# Side-chain swaps in a nanobody against an Arachidicoccus soli methyltransferase

The surface this nanobody covers is made of a proline-containing loop, several acidic side chains, and a helix bearing two tryptophans and an arginine. It belongs to the methylated-DNA--protein-cysteine methyltransferase of Arachidicoccus soli.

Target sequence: MIFRRKQSNIAFSKKSSISRYYITFTKDTMLYYSYIETPVGLMQIEANEVATTSILFVDEKEDDIEESSLTKMAAKQLNEYFDKKRKSFNIPLAIDGSAFQQSVWEHVEGIPFGKTATYLHVSKQLNNAGSVRAVGAANGKNRFAIVIPCHRVIAANGGLTGYAWGLWRKEWLLQHEGVIKQTKLFD

Starting nanobody: QVQLQESGGGLVQAGGSLRLSCAASGTTISNYPNGWYRQAPGKEREFVATITKSGNRFYADSVKGRFTISRDNAKNTVYLQMNSLKPEDTAVYYCAVFGNGPDSSEYWGQGTQVTVSS

This is the structural model for those sequences.
């Protein structure tokens, strides 16, 4: 199996001077991978030459992969997060999603370590209080586990409701960040 | 049907040891992360230990150096060896097997009581 994978149909435009890239045009490129073992499973970091393209929980490593400075840097920052030595990330991201999804993820990215926001709060920041379900759906399409912190978005009653990588991971991450301190029984 | 059955809990004096077992049926636990969690009365459920698919092991700070998670794939069983027990370790201990993805199955045992007397 070829471990360097061309990522066809990706073009980047930088939205601002911040470390975020948006896919607007297509171009062949090389893909690089790093993996980390965490208390909540194996994570795969995927990047092209300019930005991280995904951070996902996976079942197993791919064979014959090549690392890059970007994937190693992202891996280091995630390891520091799990070691309680890092609370925020400086990782260039290649964002691929609808305008609405990008707006949701931009607001979610602003939620600090150890804090939460409700789906309703995020919906209100987007001038659409009726889109709580749509905010949840956008969070379900997040390709950047932890770095875009959709685990920090909860229901108004404190319920966790959903997470793209399973509620047990969401609960673990919130406890790790010091959020869940109240007595709760299993559902 | 997936079933998890804990055993090995009980009353023990501080400084003592217990070994918890969690026998699984209806799934192959070595395909997934396996974990131990605990819940004391009036407190939230807290993480104790995880063993990954690859066999890597992680622990809560409060139990590092005292507890060891292990797995016997042939017996489809995960263990928690608990040494140097403290009254603060008193809780119901649950084993768990977790799948991946947004609709991933969570399987929990019924729990086993561990009581550490001073």
């Amino acid at each position: 199996m070829i471990f360097r994978r061309k990522q066809s149909n990706i073009a980047f435009s930088k939205k601002s001077s911040i470390s975020r890239y948006y896919i607007t045009f297509t171009k062949d490129t090389m893909l690089y991978y790093s993996y980390i073992e965490t208390p909540v499973g194996l994570m795969q970091i995927e990047a092209n030459e300019v930005a991280t393209t995904s951070i996902l929980f996976v079942d197993e490593k791919e064979d014959d992969i090549e690392e890059s400075s970007l994937t190693k840097m992202a891996a280091k920052q995630l390891n520091e997060y799990f070691d309680k030595k890092r609370k925020s990330f400086n990782i260039p991201l290649a964002i691929d999603g609808s305008a609405f999804q990008q707006s949701v993820w931009e607001h979610v990215e602003g939620i600090p370590f150890g804090k939460t926001a409700t789906y309703l709060h995020v919906s209100k920041q987007l001038n659409n209080a009726g889109s709580v379900r749509a905010v949840g759906a956008a969070n379900g399409k997040n390709r950047f586990a932890i770095v875009i912190p959709c685990h920090r978005v909860i229901a108004a009653n404190g319920g966790l409701t959903g997470y793209a990588w399973g509620l047990w991971r969401k609960e673990w991450l919130l406890q790790h960040e010091g959020v869940i301190k109240q007595t709760k029984l299993f559902d | 049907q997936v079933q998890l059955q804990e055993s090995g809990g009980g009353l023990v004096q501080a400084g003592g040891s217990l070994r918890l077992s969690c026998a699984a049926s209806g799934t192959t636990i070595s395909n997934y992360p396996n974990g131990w969690y605990r819940q004391a009365p009036g407190k939230e459920r807290e993480f104790v230990a995880t063993i990954t698919k690859s066999g890597n092991r992680f622990y809560a700070d409060s139990v590092k150096g005292r507890f060891t998670i292990s797995r016997d794939n042939a017996k489809n069983t995960v263990y928690l060896q608990m040494n140097s027990l403290k009254p603060e370790d008193t809780a119901v201990y649950y084993c768990a097997v977790f799948g991946n993805g947004p609709d991933s199955s969570e399987y929990w045992g019924q729990g086993t009581q561990v009581t550490v007397s001073s």

Both chains are numbered sequentially, so nanobody positions do not follow an antibody numbering scheme. Every structure and every effect on binding here comes from computational prediction, not measurement.

At the start, the binder's CDR2 covers target E37, T38 and P39 and reaches E60. CDR3 meets target D59, A164, W168 and R169, while the framework lies against E171, W172, Q175 and the target's C-terminal tail. Each step makes one swap in the template, meaning the best design so far.

## Step 1: F58M

Replacing binder F58 in CDR2 with methionine lowers predicted affinity. The phenylalanine rests against target E37, T38 and P39, whereas the methionine variant cannot be placed reliably. A flexible chain may be a poor substitute for a flat ring on this loop. The template keeps F58.

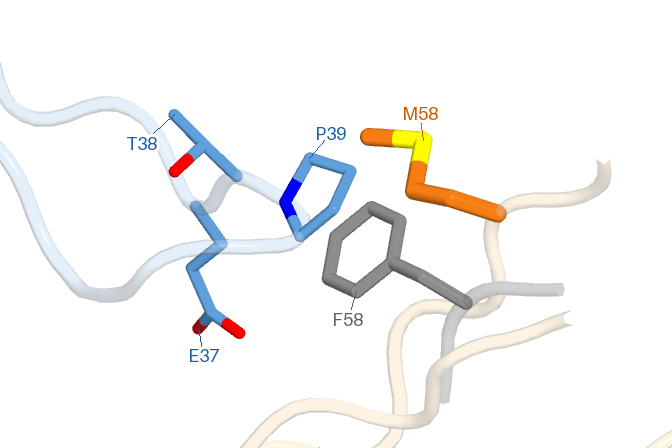
F58M beside target E37, T38 and P39, with the old side chain in gray, the new one in orange and target residues in blue. The close-ups each come from a single predicted structure, whose polar contacts are dashed; the text goes by what most predictions agree on, which may be fewer bonds.

## Step 2: N100S

In CDR3, N100S is predicted to be neutral. The asparagine hydrogen-bonds to target D59 and R169, and serine holds on to D59 alone. Binder Y94 also loses contact with target F186, and binder E106 its bond to the W168 backbone. These losses appear tolerable, but with no gain the swap is set aside.

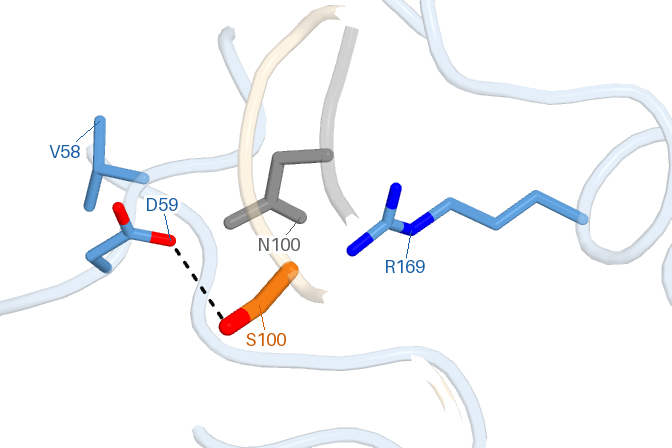
N100S with target V58, D59 and R169.

## Step 3: F58I

With isoleucine at binder position 58, computed binding goes down. The ring that covers target E37 through P39 is gone, and no trustworthy binding geometry emerges. A branched aliphatic group is still hydrophobic, so the result suggests that shape matters here. The template is unchanged.

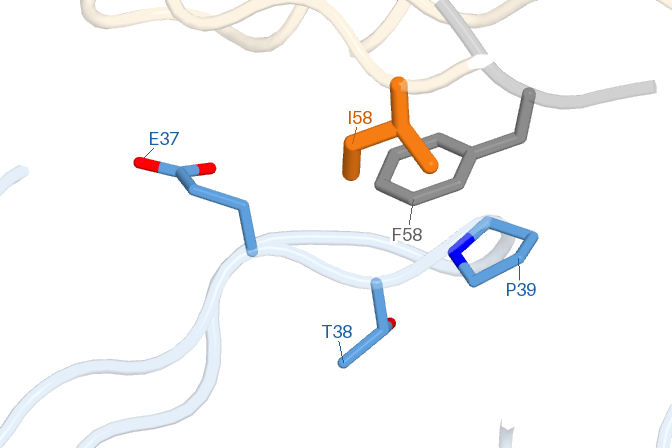
F58I with target E37, T38 and P39.

## Step 4: F98G

The CDR3 swap F98G is predicted to be deleterious. Binder F98 lies against target W168, and the glycine variant has no dependable placement. Glycine removes the aromatic contact and loosens the backbone, and either could account for the drop. F98 stays.

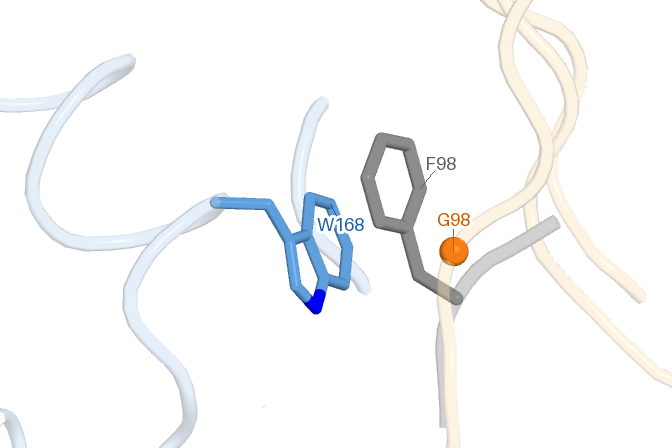
F98G next to target W168.

## Step 5: S104G

Predicted affinity is higher when S104 in CDR3 becomes glycine. Serine only grazes target G166, while glycine lightly touches W165, G166, W168 and R169. Nearby, the backbone of binder G101 gains hydrogen bonds to target D59 and R169, although the N100 side chain gives up its bond to R169. Removing the side chain plausibly lets the loop settle closer to the start of the helix. S104G enters the template.

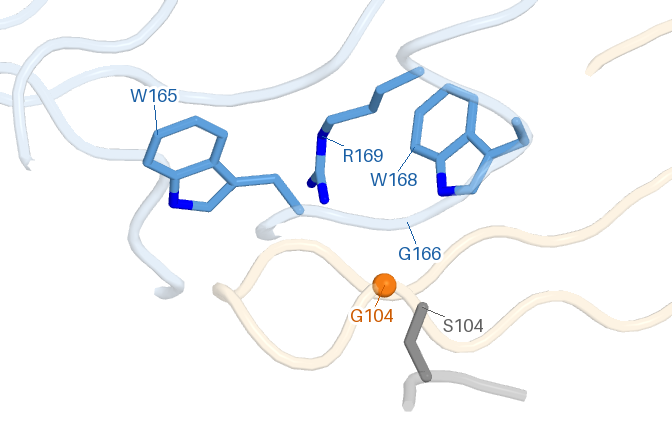
S104G with target W165, G166, W168 and R169.

## Step 6: N100Q

Lengthening binder N100 to glutamine gives a design that is inferior by the score. In this template the asparagine sits against target D59 and bonds to R169 through its backbone; glutamine merely brushes D59. The amide group is the same, so the added methylene probably spoils the fit. N100 is retained.

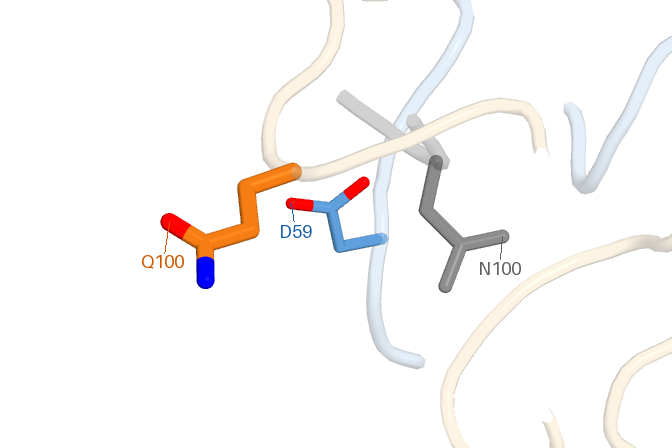
N100Q near target D59, with the old binder laid onto the new pose.

## Step 7: T50W

Computed binding falls sharply with T50W in CDR2. The small threonine fits against target P39, but the tryptophan variant yields no credible complex. Too much bulk is a reasonable guess, though there are no reliable new contacts to confirm it. The swap is dropped.

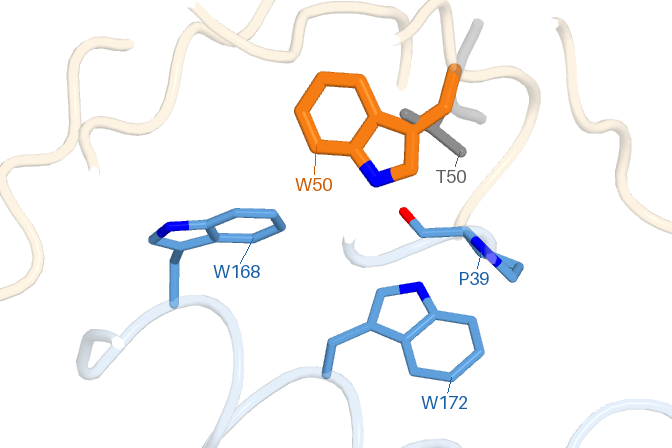
T50W with target P39, W168 and W172.

## Step 8: N56K

Changing N56 in CDR2 to lysine is predicted to be beneficial. Asparagine hydrogen-bonds to target E37, and lysine instead lies alongside that residue. A positive charge near a glutamate may help, although no salt bridge is modelled. The template now carries N56K and S104G.

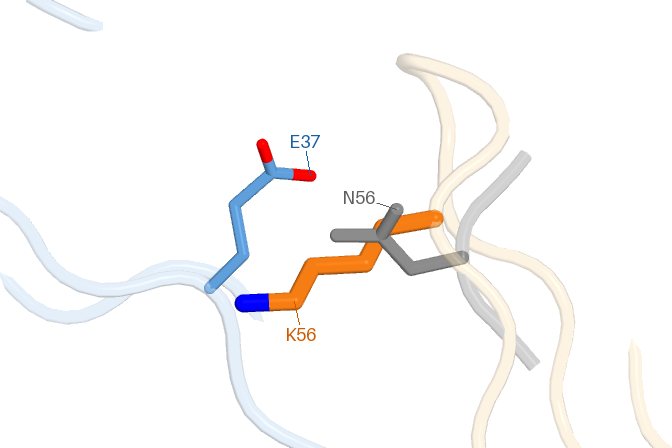
N56K beside target E37.

## Step 9: K53R

K53R, also in CDR2, leaves predicted affinity much lower. Both lysine and arginine form a salt bridge with target E60, so the contacts do not explain the loss. Even a swap that preserves charge and partner can be costly in a prediction. K53 remains.

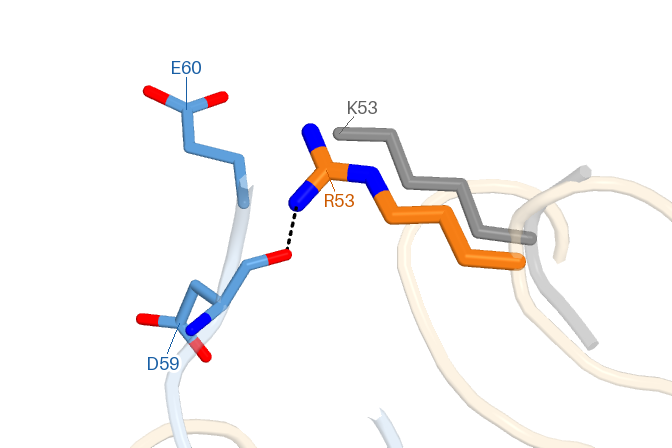
K53R with target D59 and E60.

## Step 10: S105G

Glycine in place of S105 in CDR3 sends computed binding down. The serine skims target W168, and glycine has no lasting contact. Binder G101 loses its backbone bonds to target D59 and R169, while binder T50 gains a bond to the P39 backbone and T52 a contact with E37. Extra flexibility may unsettle CDR3 by more than CDR2 can offset. The template keeps serine.

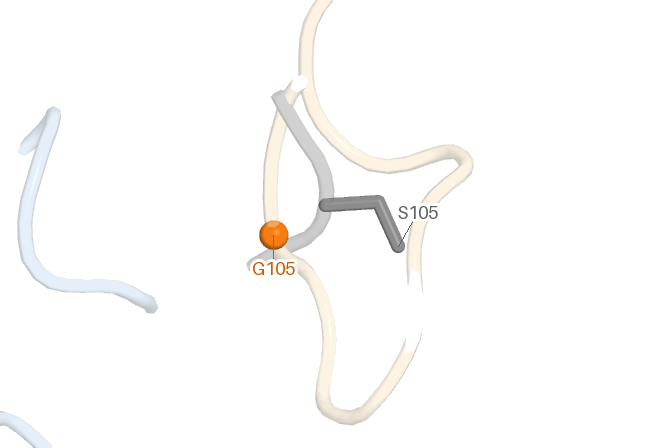
S105G, with no target residue close enough to be drawn.

## Step 11: G101S

By the score, G101S in CDR3 is level with the template. Serine keeps the backbone bond to target D59, reaches R169 with its side chain instead of its backbone, and leans on F57 and V58. Binder T50 and G104 gain hydrogen bonds, while G99 loses one to target R169. The added contacts bring no net predicted benefit, and the swap is not kept.

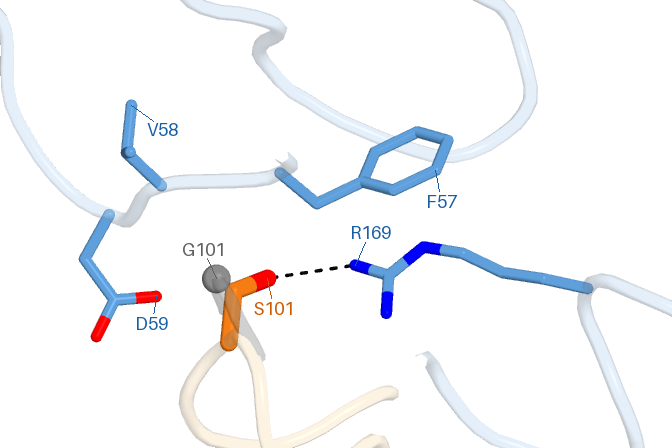
G101S with target F57, V58, D59 and R169.

## Step 12: P33L

In CDR1, P33L makes predicted affinity much higher. Proline has no consistent contact with the target, whereas leucine nestles against V40 and W168. It probably fills a hydrophobic gap between the target's loop and helix. Binder T50 meanwhile trades its packing on target P39 for a bond to that residue's backbone, and G99 loses its bond to R169. P33L joins the template.

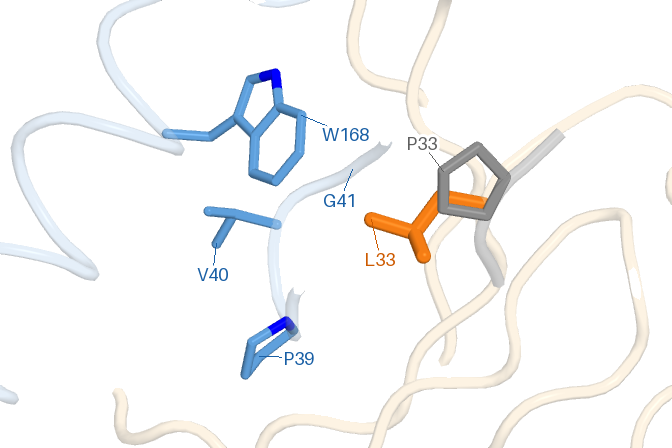
P33L with target P39, V40, G41 and W168.

## Step 13: G101P

Proline at binder position 101 leaves computed binding about where it is. Glycine's backbone bond to target D59 gives way to contact between the proline and W165. Neighbouring binder N100 picks up hydrogen bonds to D59, R169 and the V58 backbone, which may compensate. The template stays with glycine.

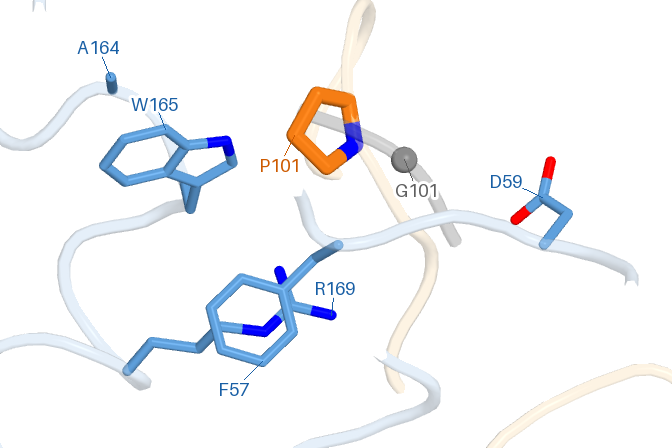
G101P with target F57, D59, A164, W165 and R169.

## Step 14: F58L

The binder swap F58L is far inferior by the score. Leucine still meets target T38 and P39 but no longer reaches E37. Binder T50 reverts from hydrogen bonding to packing at P39, and new bonds from binder E44 to target Q175 and from G99 to R169 do not rescue the design. Leucine seems unable to match the ring's broad face, and it is discarded.

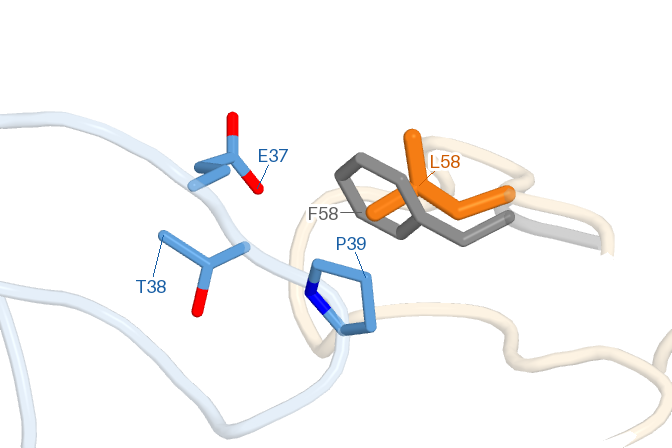
F58L against target E37, T38 and P39.

## Step 15: F58V

Valine at the same position is predicted to be strongly deleterious. Of the phenylalanine's partners, only target P39 remains. Binder K53 also loses its salt bridge to E60, K56 its contact with E37, and T50 its bond to the P39 backbone, although CDR3 gains backbone bonds to R169. This suggests that F58, which stays, helps seat the rest of CDR2.

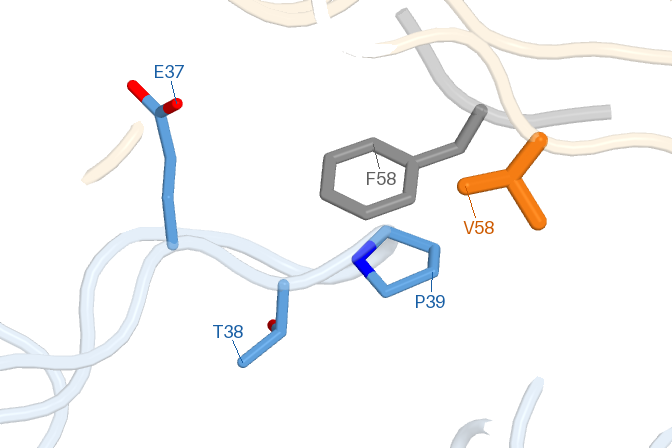
F58V against target E37, T38 and P39.

## Step 16: S105Y

Predicted affinity is essentially unchanged by S105Y in CDR3. Serine's faint touch on target W168 disappears, and tyrosine finds no stable partner, so it may point away from the interface. Binder E44 gains a bond to target Q175, and the G99 and N100 backbones bond to R169, without evident benefit. The swap is not carried forward.

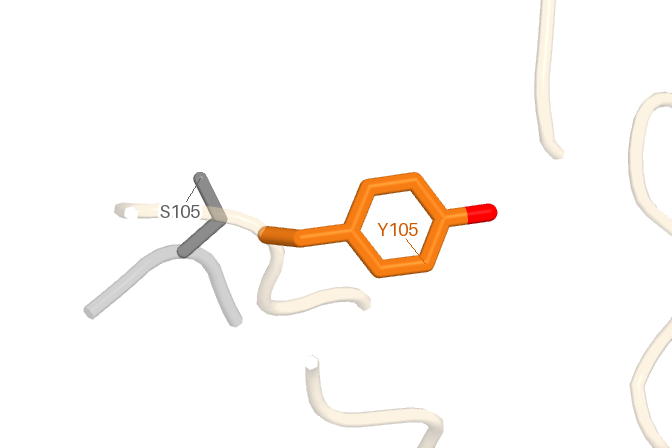
S105Y, with no target residue near enough to show.

## Step 17: N100L

Computed binding goes down steeply when binder N100 becomes leucine. Asparagine rests on target D59, while leucine makes only glancing contact with V58, D59 and R169. Taken with the serine and glutamine results, this points to a preference for a short polar side chain beside these charged residues. N100 stays.

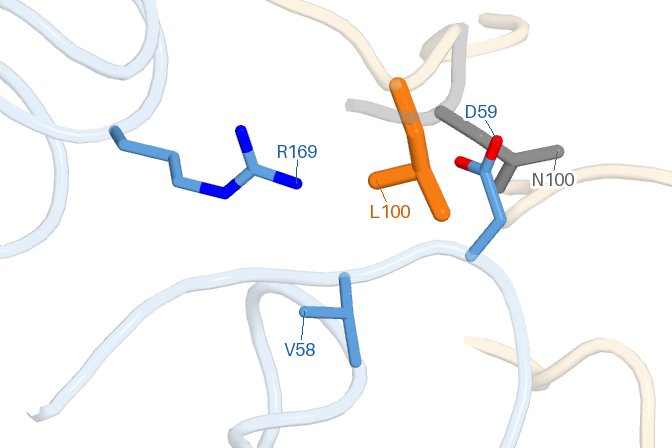
N100L with target V58, D59 and R169.

## Step 18: T50I

T50I in CDR2 is predicted to be neutral. Threonine's hydrogen bond to the target P39 backbone is replaced by nonpolar contact with that proline. Binder L33 shifts from target W168 to G41, K56 leaves E37, N100 exchanges packing on D59 for a bond to its backbone, and G99 bonds to R169. The changes appear to cancel, so the template keeps threonine.

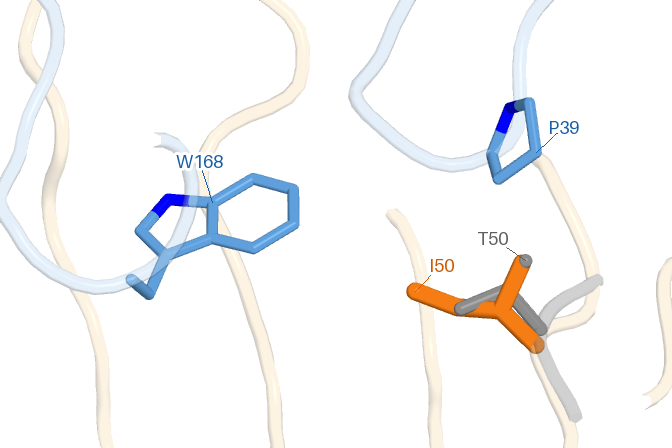
T50I with target P39 and W168.

## The resulting design

The best design combines P33L, N56K and S104G. Its predicted affinity is much higher than that of the starting nanobody, and its interface is modelled with confidence.

Final nanobody: QVQLQESGGGLVQAGGSLRLSCAASGTTISNYLNGWYRQAPGKEREFVATITKSGKRFYADSVKGRFTISRDNAKNTVYLQMNSLKPEDTAVYYCAVFGNGPDGSEYWGQGTQVTVSS

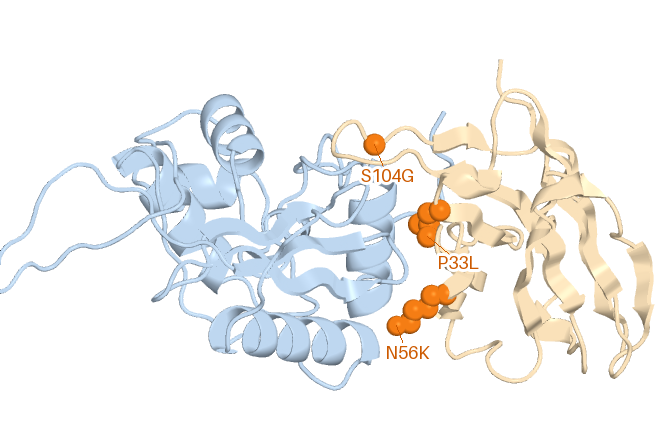
The whole final complex, with the target pale blue, the binder pale orange and the changes P33L, N56K and S104G as orange spheres.

## What this target wants from a binder

The predictions favor well-fitted hydrophobic contacts on both the loop and the helix. Binder F58 covers target E37 through P39, F98 meets W168, and leucine at binder position 33 spans V40 and W168, giving the largest single gain. Framework F47 on target W172 and R45 paired with E171 extend the interface, though neither is tested by a swap.

Facing the acidic residues, the predictions favor lysine at binder positions 53 and 56, near target E60 and E37 respectively, with T52 and S54 supplying hydrogen bonds to E37. Binder position 50 accepts a compact threonine or isoleucine. In CDR3, position 100 suits asparagine or serine and position 104 suits glycine, while 101 tolerates glycine, serine or proline.

The swaps to avoid, on these predictions, are methionine or branched aliphatic residues at binder position 58, tryptophan at 50, arginine at 53, glutamine or leucine at 100, and glycine at 98 or 105.